Researcher: An exposed phenylalanine stands out on our target, the transcription antitermination protein NusB from Mycoplasmatota, and a 66-residue minibinder is modelled against it.

The target sequence is MTQTTNKKYPFSKRRIHRMELVSLIYTYELFDSKINTNEIFASYNLSSEQITILEAIEKKYEILQKLIINFIGQNWTWTRILPLIRSILLLGTWELLITDNKIVIDEMVSMTKDYTLENDNEYKFVNAVLDKINQFYEDENLKAYKKTIKNPKTLKEV

The starting binder is MSARREEIIRRARQILMRHNQAALEQFVEAYENGPGGEDARERFVRQSNAIFASPEYLALLDELRQ

Predicted structure:
């Protein structure tokens, strides 16, 4: 069974939800404003999953930003990144913790292409940064796993 | 700097958000029913950027200067 999808949308619902999230984050990044989920929720009906994601990004913004900065290279600064690209990176950095990495990176790269048309630097930049962040997350998980194997009692923790 | 400036910026965000939502809805529709994905994408980008030249948005920027 190689094809089982029953959803026939122009875009997947998840893709549309991601573009909505990027658009919301973008309006804050454009003005260098702190994301304010109370402001957003007063004006917009979002799914419970979208709400959870925005609250997480609001709360963890500085950590997410520092991770992105760590992997953008010496010739880049946060303010030189286009606000829309910052928004895609913020969402992608968070989603890599909770969603399959190939799905997240594919979605963020595809959205970048949609917003930037033919600018090869933008989607390649997004791909490179998220790939490095994903590798960082995988390295951290491997460290935790090795610690668990070395101490079998931790394998029984719930 | 101030509650007034923050309120004007908040209003600008709301205008951008409504505009961007409308552009997204049109992009999704055009992508499904349009003659080609590249044409729909170009319209989406052009539409998304058009707000920055609009009288409504420019009026808010003028308020920020005052």
């Amino acid at each position: 069974m190689t094809q089982t999808t029953n959803k026939k949308y122009p875009f997947s619902k998840r893709r549309i939800h991601r573009m909505e999230l990027v658009s919301l984050i973008y309006t804050y990044e454009l003005f260098d404003s702190k994301i304010n989920t109370n402001e957003i929720f007063a004006s917009y009906n979002l799914s419970s999953e979208q709400i959870t994601i925005l609250e997480a990004i609001e709360k963890k913004y500085e950590i997410l930003q520092k991770l992105i900065i760590n992997f953008i290279g010496q010739n880049w600064t946060w303010t030189r990144i286009l606000p829309l690209i910052r928004s895609i990176l913020l969402l992608g950095t968070w989603e890599l913790l909770i969603t399959d990495n190939k799905i997240v990176i594919d979605e963020m790269v595809s959205m970048t292409k949609d917003y930037t048309l033919e600018n090869d630097n933008e989607y390649k930049f997004v791909n490179a940064v998220l790939d490095k962040i994903n590798q960082f997350y995988e390295d951290e998980n491997l460290k935790a796993y090795k610690k668990t194997i070395k101490n079998p009692k931790t394998l029984k923790e719930v | 700097m101030s509650a007034r400036r923050e309120e004007i910026i908040r209003r600008a965000r709301q205008i951008l958000m409504r505009h961007n939502q409308a552009a997204l809805e049109q992009f999704v529709e055009a992508y499904e029913n349009g003659p080609g994905g590249e044409d729909a994408r170009e319209r989406f980008v052009r539409q998304s950027n058009a707000i920055f030249a609009s009288p409504e948005y420019l009026a808010l920027l003028d308020e920020l200067r005052q």

Modeller: That is the target's Phe31. All structures and binding outcomes here are computed predictions, with no experimental measurement behind them. Replacements are always in the binder, and three-letter names mean target residues unless I say otherwise.

Researcher: Does a candidate with isoleucine 9 to lysine, tyrosine 31 to arginine and leucine 61 to glutamine bind less well than the start? The isoleucine rests on the target's Phe31, the tyrosine on its Phe11, and the leucine has no stable partner.

Modeller: No, it is predicted to bind better, and becomes the incumbent. The lysine keeps Phe31 and hydrogen-bonds to its backbone, the arginine reaches Lys8 and the Asn6 backbone, and the glutamine grazes Phe31. Long hydrogen-bond donors may suit these exposed backbones.

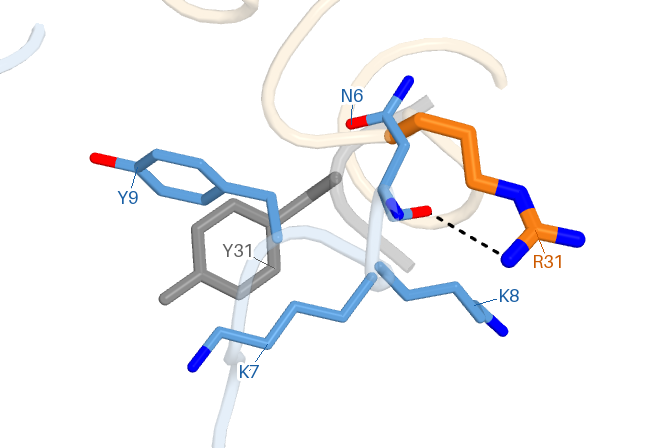
Tyrosine 31 to arginine near Asn6 through Tyr9, with the old side chain gray, the new orange and target residues blue. In every panel, a dashed line is a polar contact in that particular model; the text goes by what most predictions agree on, which may be fewer bonds.

Researcher: Explain whether affinity rises or falls with glutamate 6 to serine, leucine 24 to arginine and asparagine 33 to tyrosine. In order, the originals graze Ser33, contact Met19 and Glu20, and bond through the backbone to Asn6.

Modeller: Predicted affinity falls sharply, and no reliable binding arrangement emerges. Burying a charge against Met19 may be costly.

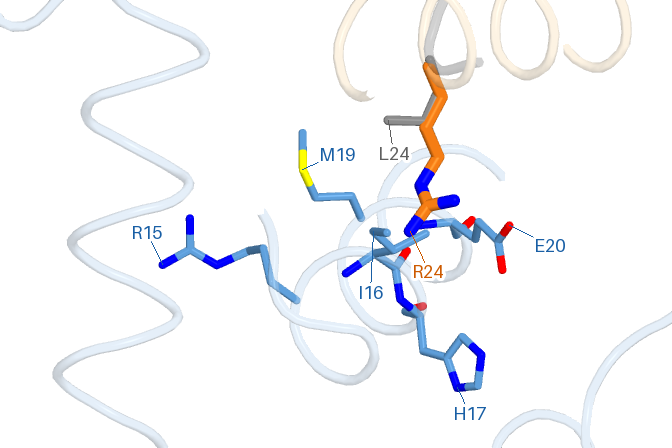
Leucine 24 to arginine, overlaid on the earlier pose near target Met19 and Glu20.

Researcher: What is your verdict on methionine 17 to threonine, asparagine 33 to serine and phenylalanine 52 to leucine? The methionine spans Leu24, Thr27, Tyr28 and Tyr44, the asparagine bonds to Asn6, and the phenylalanine meets Leu30.

Modeller: A predicted hindrance. Threonine keeps only Tyr44, serine loses Asn6, and leucine merely brushes Tyr26 and Leu30. The shorter side chains probably lack reach.

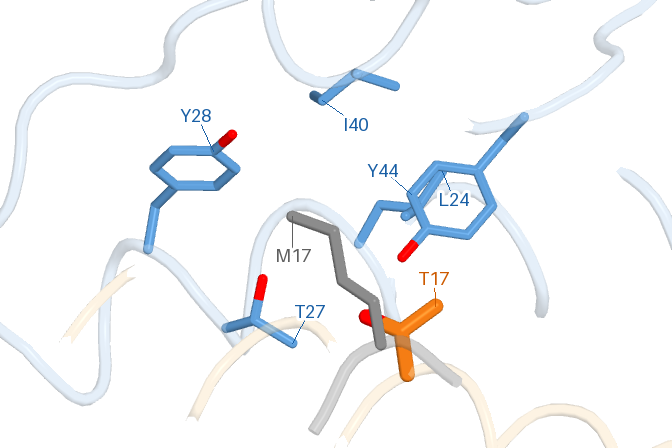
Methionine 17 to threonine among target Leu24, Thr27, Tyr28 and Tyr44.

Researcher: Are arginine 10 to lysine, leucine 24 to isoleucine and glutamate 42 to tryptophan worth it? The arginine touches Glu39, the leucine Met19 and Glu20, and the glutamate Leu117.

Modeller: Not for binding; little change is expected, so the incumbent stays. Each replacement keeps those partners, which may explain the tolerance.

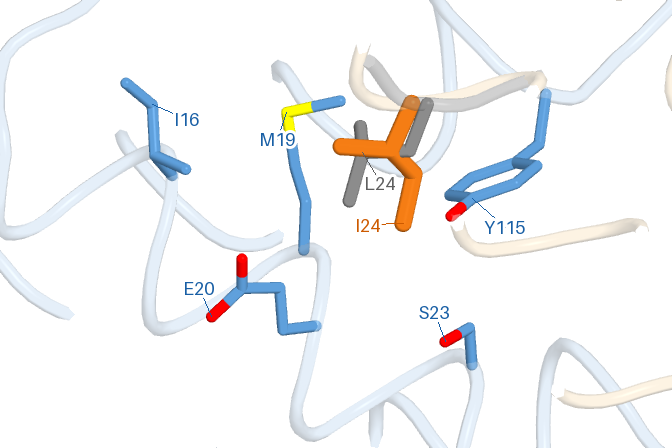
Leucine 24 to isoleucine beside target Met19 and Glu20.

Researcher: Evaluate valine 28 to isoleucine, phenylalanine 44 to aspartate and glutamine 61 to methionine. The valine meets Ile16, the phenylalanine lies against Met19 and Tyr115, and the glutamine skims Phe31.

Modeller: This candidate probably falls far short of the incumbent. The binder shifts, isoleucine keeps Ile16, and methionine finds no partner. Aspartate trades aromatic packing for a negative charge near Asp114, where repulsion is likely.

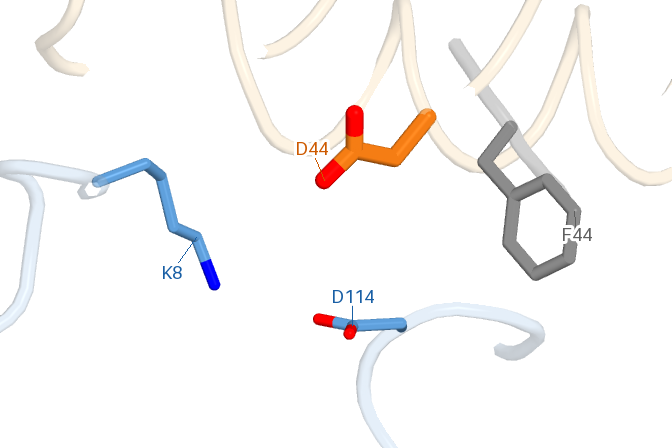
Phenylalanine 44 to aspartate near target Lys8 and Asp114, with the old binder overlaid on the new pose.

Researcher: Do valine 28 to threonine and asparagine 33 to methionine weaken binding? The present partners are Ile16 and Asn6, respectively.

Modeller: Yes, greatly, in the prediction. Threonine contacts Phe11 and Ile16, but the Asn6 bond disappears, as do the salt bridges from binder Arg41 to Asp114 and Glu118. Those losses, or a hydroxyl in greasy surroundings, could be responsible.

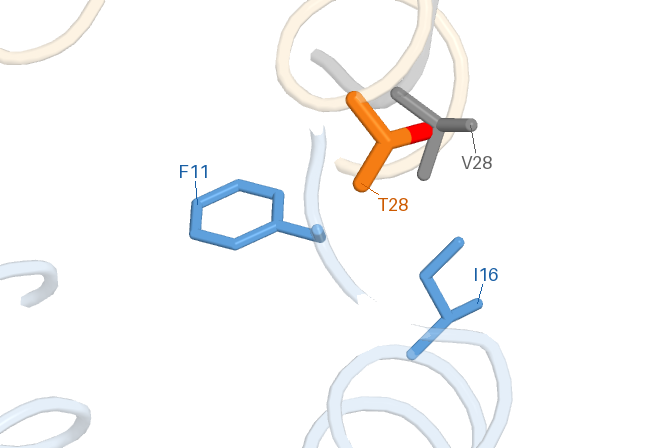
Valine 28 to threonine beside target Phe11 and Ile16.

Researcher: Is affinity gained or lost with alanine 12 to leucine, methionine 17 to leucine and arginine 18 to leucine? The alanine touches Phe31, the methionine lies between Leu24 and Tyr44, and the arginine's backbone bonds to Tyr44.

Modeller: A large loss is predicted, with no trustworthy pose. Leucine might crowd Phe31 where alanine fits, though no contacts are available to confirm it.

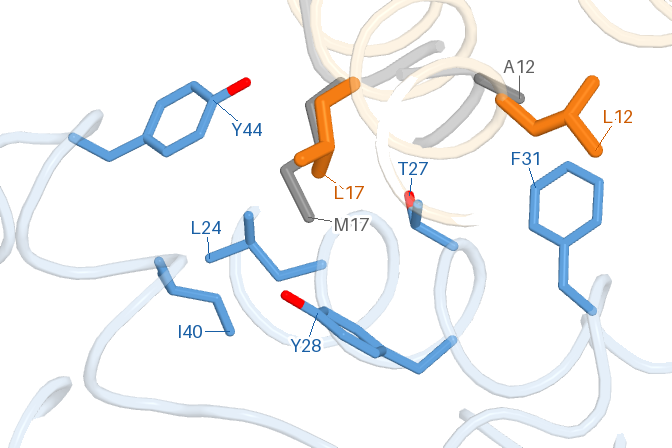
Methionine 17 to leucine and alanine 12 to leucine near target Leu24, Phe31 and Tyr44.

Researcher: Help or hindrance: lysine 9 to serine, arginine 31 to tyrosine and asparagine 33 to tyrosine? The lysine holds Phe31, while the arginine and asparagine bond to Asn6.

Modeller: A major hindrance, as modelled. Positions 9 and 33 disengage, and the restored tyrosine returns to Phe11 without arginine's backbone bond. Those hydrogen bonds seem to matter, though their shares cannot be separated.

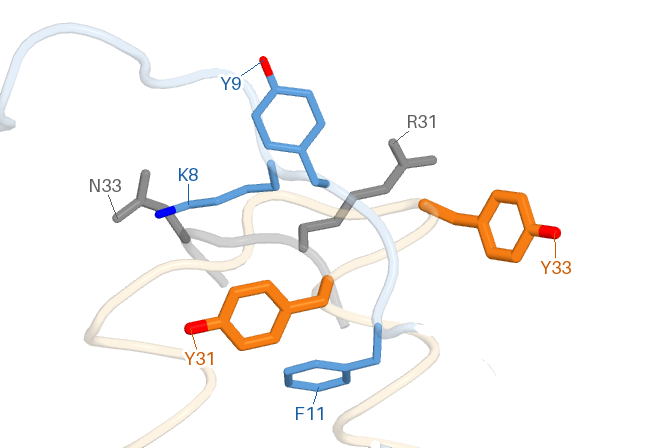
Arginine 31 to tyrosine and asparagine 33 to tyrosine near target Lys8, Tyr9 and Phe11.

Researcher: Would arginine 13 to tyrosine, leucine 16 to methionine and phenylalanine 27 to tyrosine be worthwhile? The arginine lies across Thr27, Tyr28 and Phe31, bonds to Ser33 and pairs with Glu39. The leucine meets Thr27, and the phenylalanine Phe11 and Met19.

Modeller: Probably not; binding is predicted to fall steeply, and the binder's placement becomes uncertain. Tyrosine cannot reproduce arginine's salt bridge, which is one plausible cause.

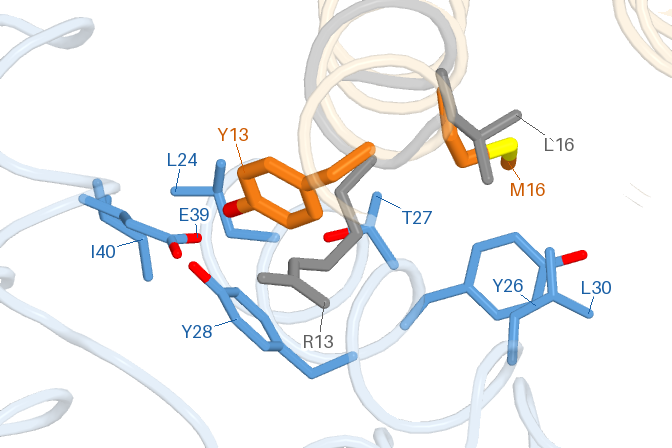
Arginine 13 to tyrosine and leucine 16 to methionine, overlaid on the earlier pose near target Thr27 and Glu39.

Researcher: Assess leucine 16 to alanine, glutamate 29 to arginine and tyrosine 57 to glutamate. The leucine touches Thr27, the glutamate nothing consistently, and the tyrosine Phe31.

Modeller: It probably underperforms badly, and no dependable complex emerges. I suspect that stripping nonpolar cover from Thr27 and Phe31 undermines this patch.

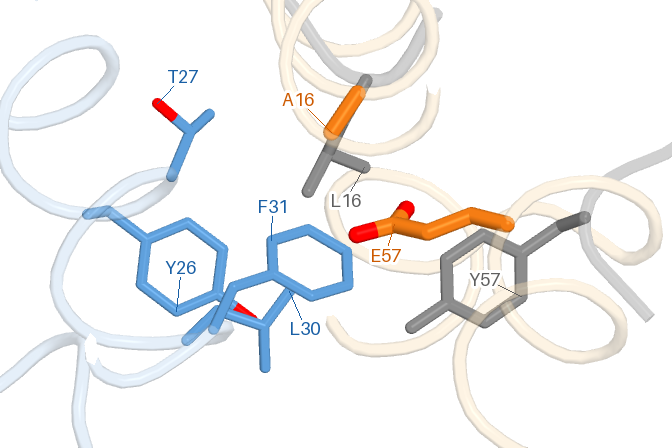
Leucine 16 to alanine and tyrosine 57 to glutamate near target Thr27, Leu30 and Phe31.

Researcher: Does the candidate with glutamine 21 to methionine and glutamate 32 to isoleucine bind less well? The glutamine rests on Tyr44, and the glutamate brushes Lys8 and Pro10.

Modeller: Yes, much less well by prediction. Methionine adds Glu20 and isoleucine meets Tyr9 and Pro10, but binder Lys9 loses its bond to Phe31 and binder Arg41 its bridge to Glu118. Extra packing apparently fails to compensate.

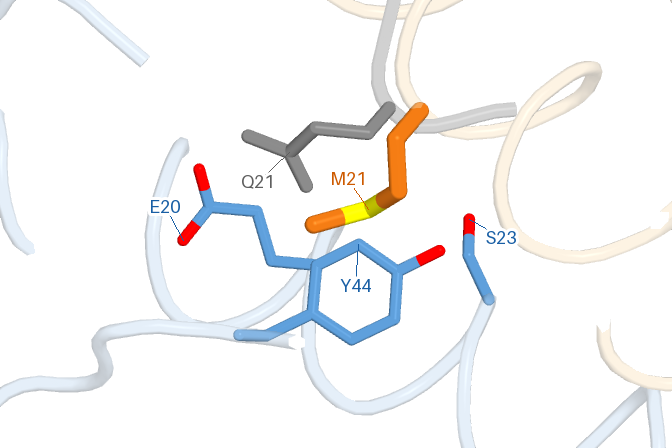
Glutamine 21 to methionine near target Glu20, Ser23 and Tyr44.

Researcher: Explain which way affinity moves with glutamine 21 to arginine and arginine 43 to aspartate. The glutamine contacts Tyr44, while position 43 has no lasting partner.

Modeller: It gains predicted affinity, making this the incumbent. The new arginine keeps Tyr44, and the aspartate stays off the target. Binder Phe27 gains Asp114 and binder Arg41 bonds to the Thr116 backbone, while binder Met17 loses Thr27 and Tyr44. These mixed changes don't clearly explain the gain.

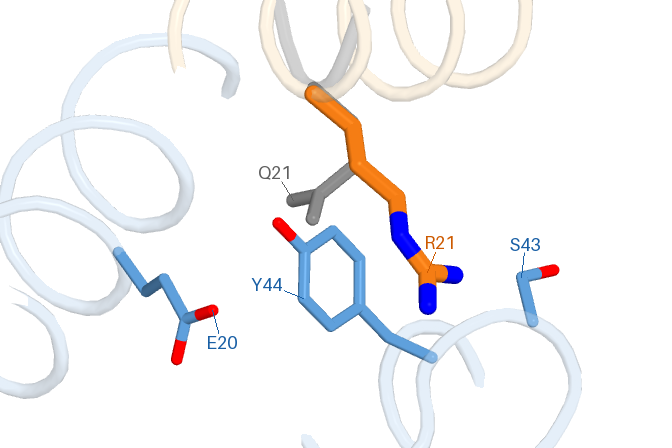
Glutamine 21 to arginine near target Glu20, Ser43 and Tyr44.

Researcher: Your verdict on valine 45 to threonine, tyrosine 57 to isoleucine and glutamine 61 to methionine? The valine meets Tyr115, the tyrosine covers Phe31, and the glutamine grazes it.

Modeller: A hindrance is expected. Threonine bonds to the Asp114 backbone and touches Thr116 and Leu117, but positions 57 and 61 leave Phe31. Losing the aromatic contact may outweigh the new bond.

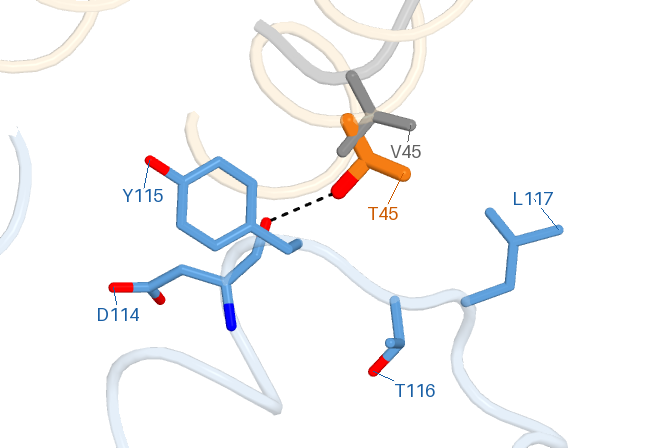
Valine 45 to threonine beside target Asp114 through Leu117.

Researcher: Is it worth making methionine 17 to valine, glutamate 32 to valine and arginine 41 to tryptophan? The methionine contacts Leu24 and Tyr28, the glutamate Pro10, and the arginine Asp114 and the Thr116 backbone.

Modeller: Probably not; computed binding drops heavily, without a credible pose. Tryptophan may suit acidic Asp114 poorly, though either valine could also contribute.

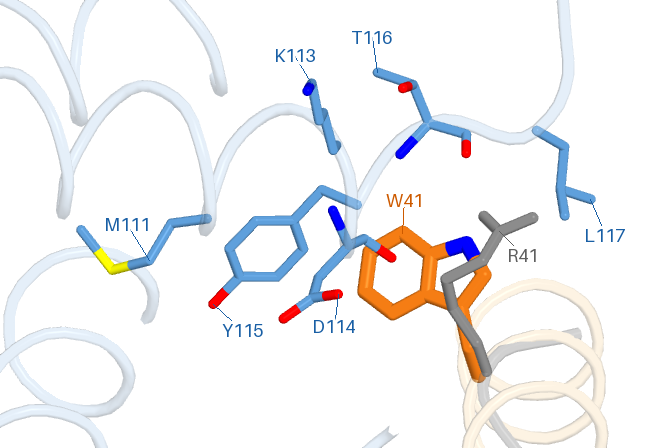
Arginine 41 to tryptophan, overlaid on the earlier pose near target Asp114 and Thr116.

Researcher: Evaluate glutamine 14 to histidine, arginine 21 to methionine and arginine 31 to isoleucine. Position 14 bonds to Ser43, 21 touches Tyr44, and 31 now meets Lys8 and Phe11 while bonding to the Tyr9 backbone.

Modeller: It probably trails the incumbent by a wide margin. Histidine only skims Ser43 and Tyr44, methionine moves to Glu20 and Leu24, and isoleucine rests on Pro10 and Phe11. The lost hydrogen bonds are a likely cost.

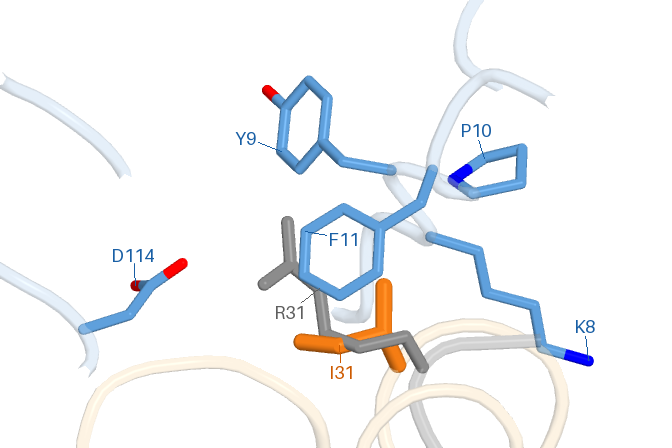
Arginine 31 to isoleucine beside target Lys8 through Phe11.

Researcher: Is binding weaker with valine 28 to isoleucine and arginine 31 to leucine? The valine touches Ile16, and the arginine Lys8, Tyr9 and Phe11.

Modeller: Yes, far weaker as modelled. Isoleucine retains Ile16, while leucine lies on Pro10 and Phe11 without bonding to Tyr9. That loop seems to prefer a donor, although extra bulk at 28 may hurt too.

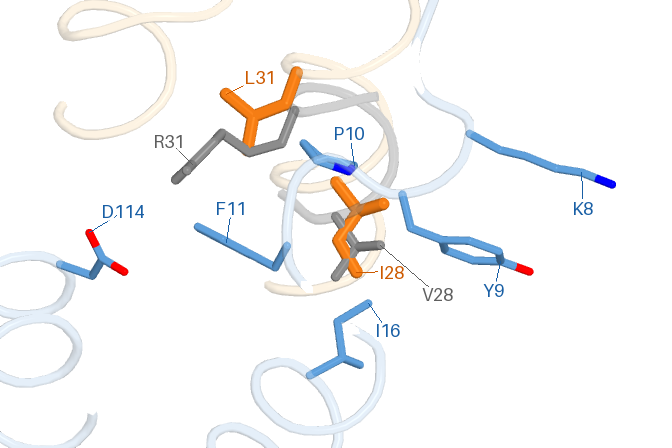
Arginine 31 to leucine and valine 28 to isoleucine near target Tyr9, Phe11 and Ile16.

Researcher: Do arginine 31 to methionine, glutamate 32 to methionine and phenylalanine 52 to tryptophan gain or lose affinity? The arginine holds that same loop, the glutamate meets Pro10, and the phenylalanine Tyr26 and Leu30.

Modeller: They are predicted to lose a great deal. Both methionines lie against the loop, and tryptophan keeps the old ring's partners. The Tyr9 backbone bond is again missing, suggesting that nonpolar contact is a poor substitute.

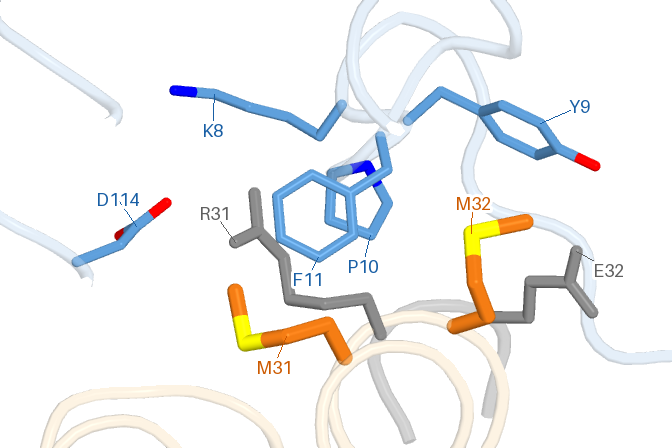
Arginine 31 to methionine and glutamate 32 to methionine beside target Lys8 through Phe11.

Researcher: Do glycine 37 to aspartate, glutamate 42 to arginine and serine 48 to arginine help, hinder or neither? The glycine brushes Lys8, and the others have no persistent contact.

Modeller: They are predicted to help, and this becomes the incumbent. Binder Arg48 lies against Tyr115 and bonds to its backbone, position 42 grazes Leu117, and the aspartate has no partner. Binder Arg41 also regains its Asp114 salt bridge. Better polar pairing here plausibly contributes, but no replacement is isolated.

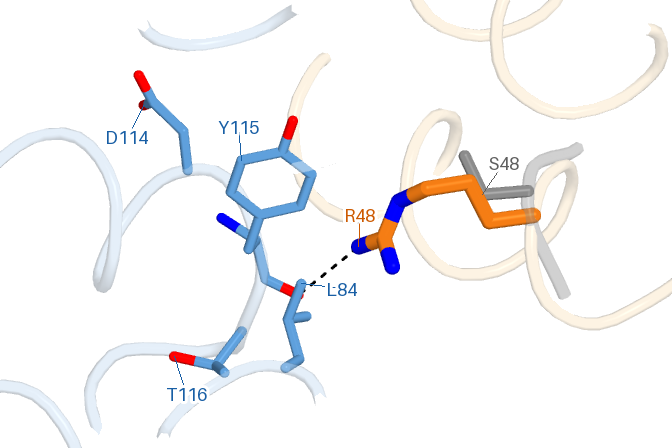
Serine 48 to arginine near target Leu84, Asp114, Tyr115 and Thr116.

Researcher: Assess methionine 17 to arginine, proline 35 to alanine and tyrosine 57 to phenylalanine. The methionine touches Leu24 and Tyr28, the proline nothing consistently, and the tyrosine Phe31.

Modeller: It probably matches the incumbent, which stays. Arginine meets Leu24 and Tyr44, pairs with Glu39 and bonds to Ser43, while binder Gln14 loses its Ser43 bond, perhaps an even trade. Phenylalanine keeps Phe31, and alanine skims Gln3 and Lys8.

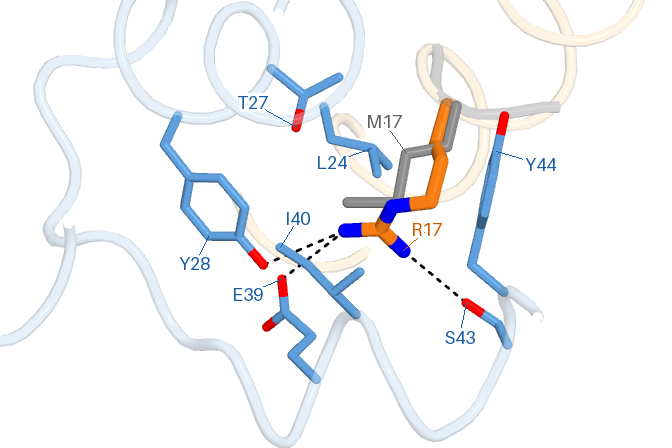
Methionine 17 to arginine among target Leu24, Glu39, Ser43 and Tyr44.

Researcher: Which design comes out best overall?

Modeller: The incumbent, with a confidently modelled interface and far better predicted binding than the start. It carries isoleucine 9 to lysine, glutamine 21 to arginine, tyrosine 31 to arginine, glycine 37 to aspartate, glutamate 42 to arginine, arginine 43 to aspartate, serine 48 to arginine and leucine 61 to glutamine.

Its sequence is MSARREEIKRRARQILMRHNRAALEQFVEARENGPGDEDARRDFVRQRNAIFASPEYLALQDELRQ

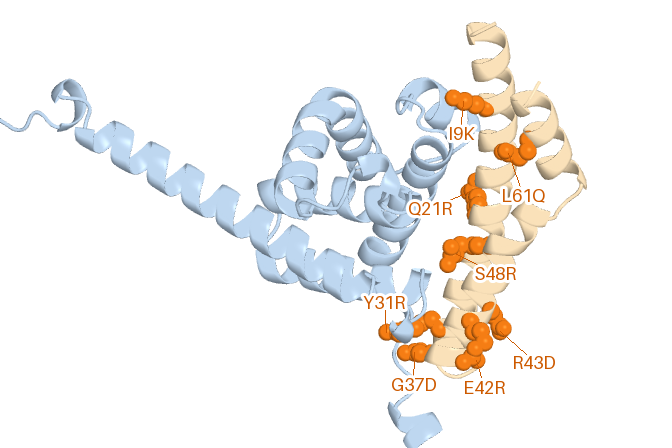
The whole final complex, with the target pale blue, the binder pale orange and side chains differing from the start as orange spheres.

Researcher: What does this target want from a binder?

Modeller: The predictions favor nonpolar patches edged by long hydrogen-bond donors. Binder Ala12, Leu16 and an aromatic ring at 57 surround target Phe31, with binder Phe52 on neighbouring Leu30. Binder Leu24, Phe27, Val28 and Phe44 cover the target's Phe11, Ile16, Met19 and Tyr115. Around these patches, binder Lys9, Arg31 and Arg48 bond to the target backbone, while binder Arg13 and Arg41 pair with target Glu39 and Asp114.

Because the replacements come in groups, single-position rules remain inferences. Still, the predictions argue against charge at binder positions 24 and 44, shortening 16 or 17, aromatic substitutes at 13 and 41, and trading the arginine at 31 for hydrophobic contact.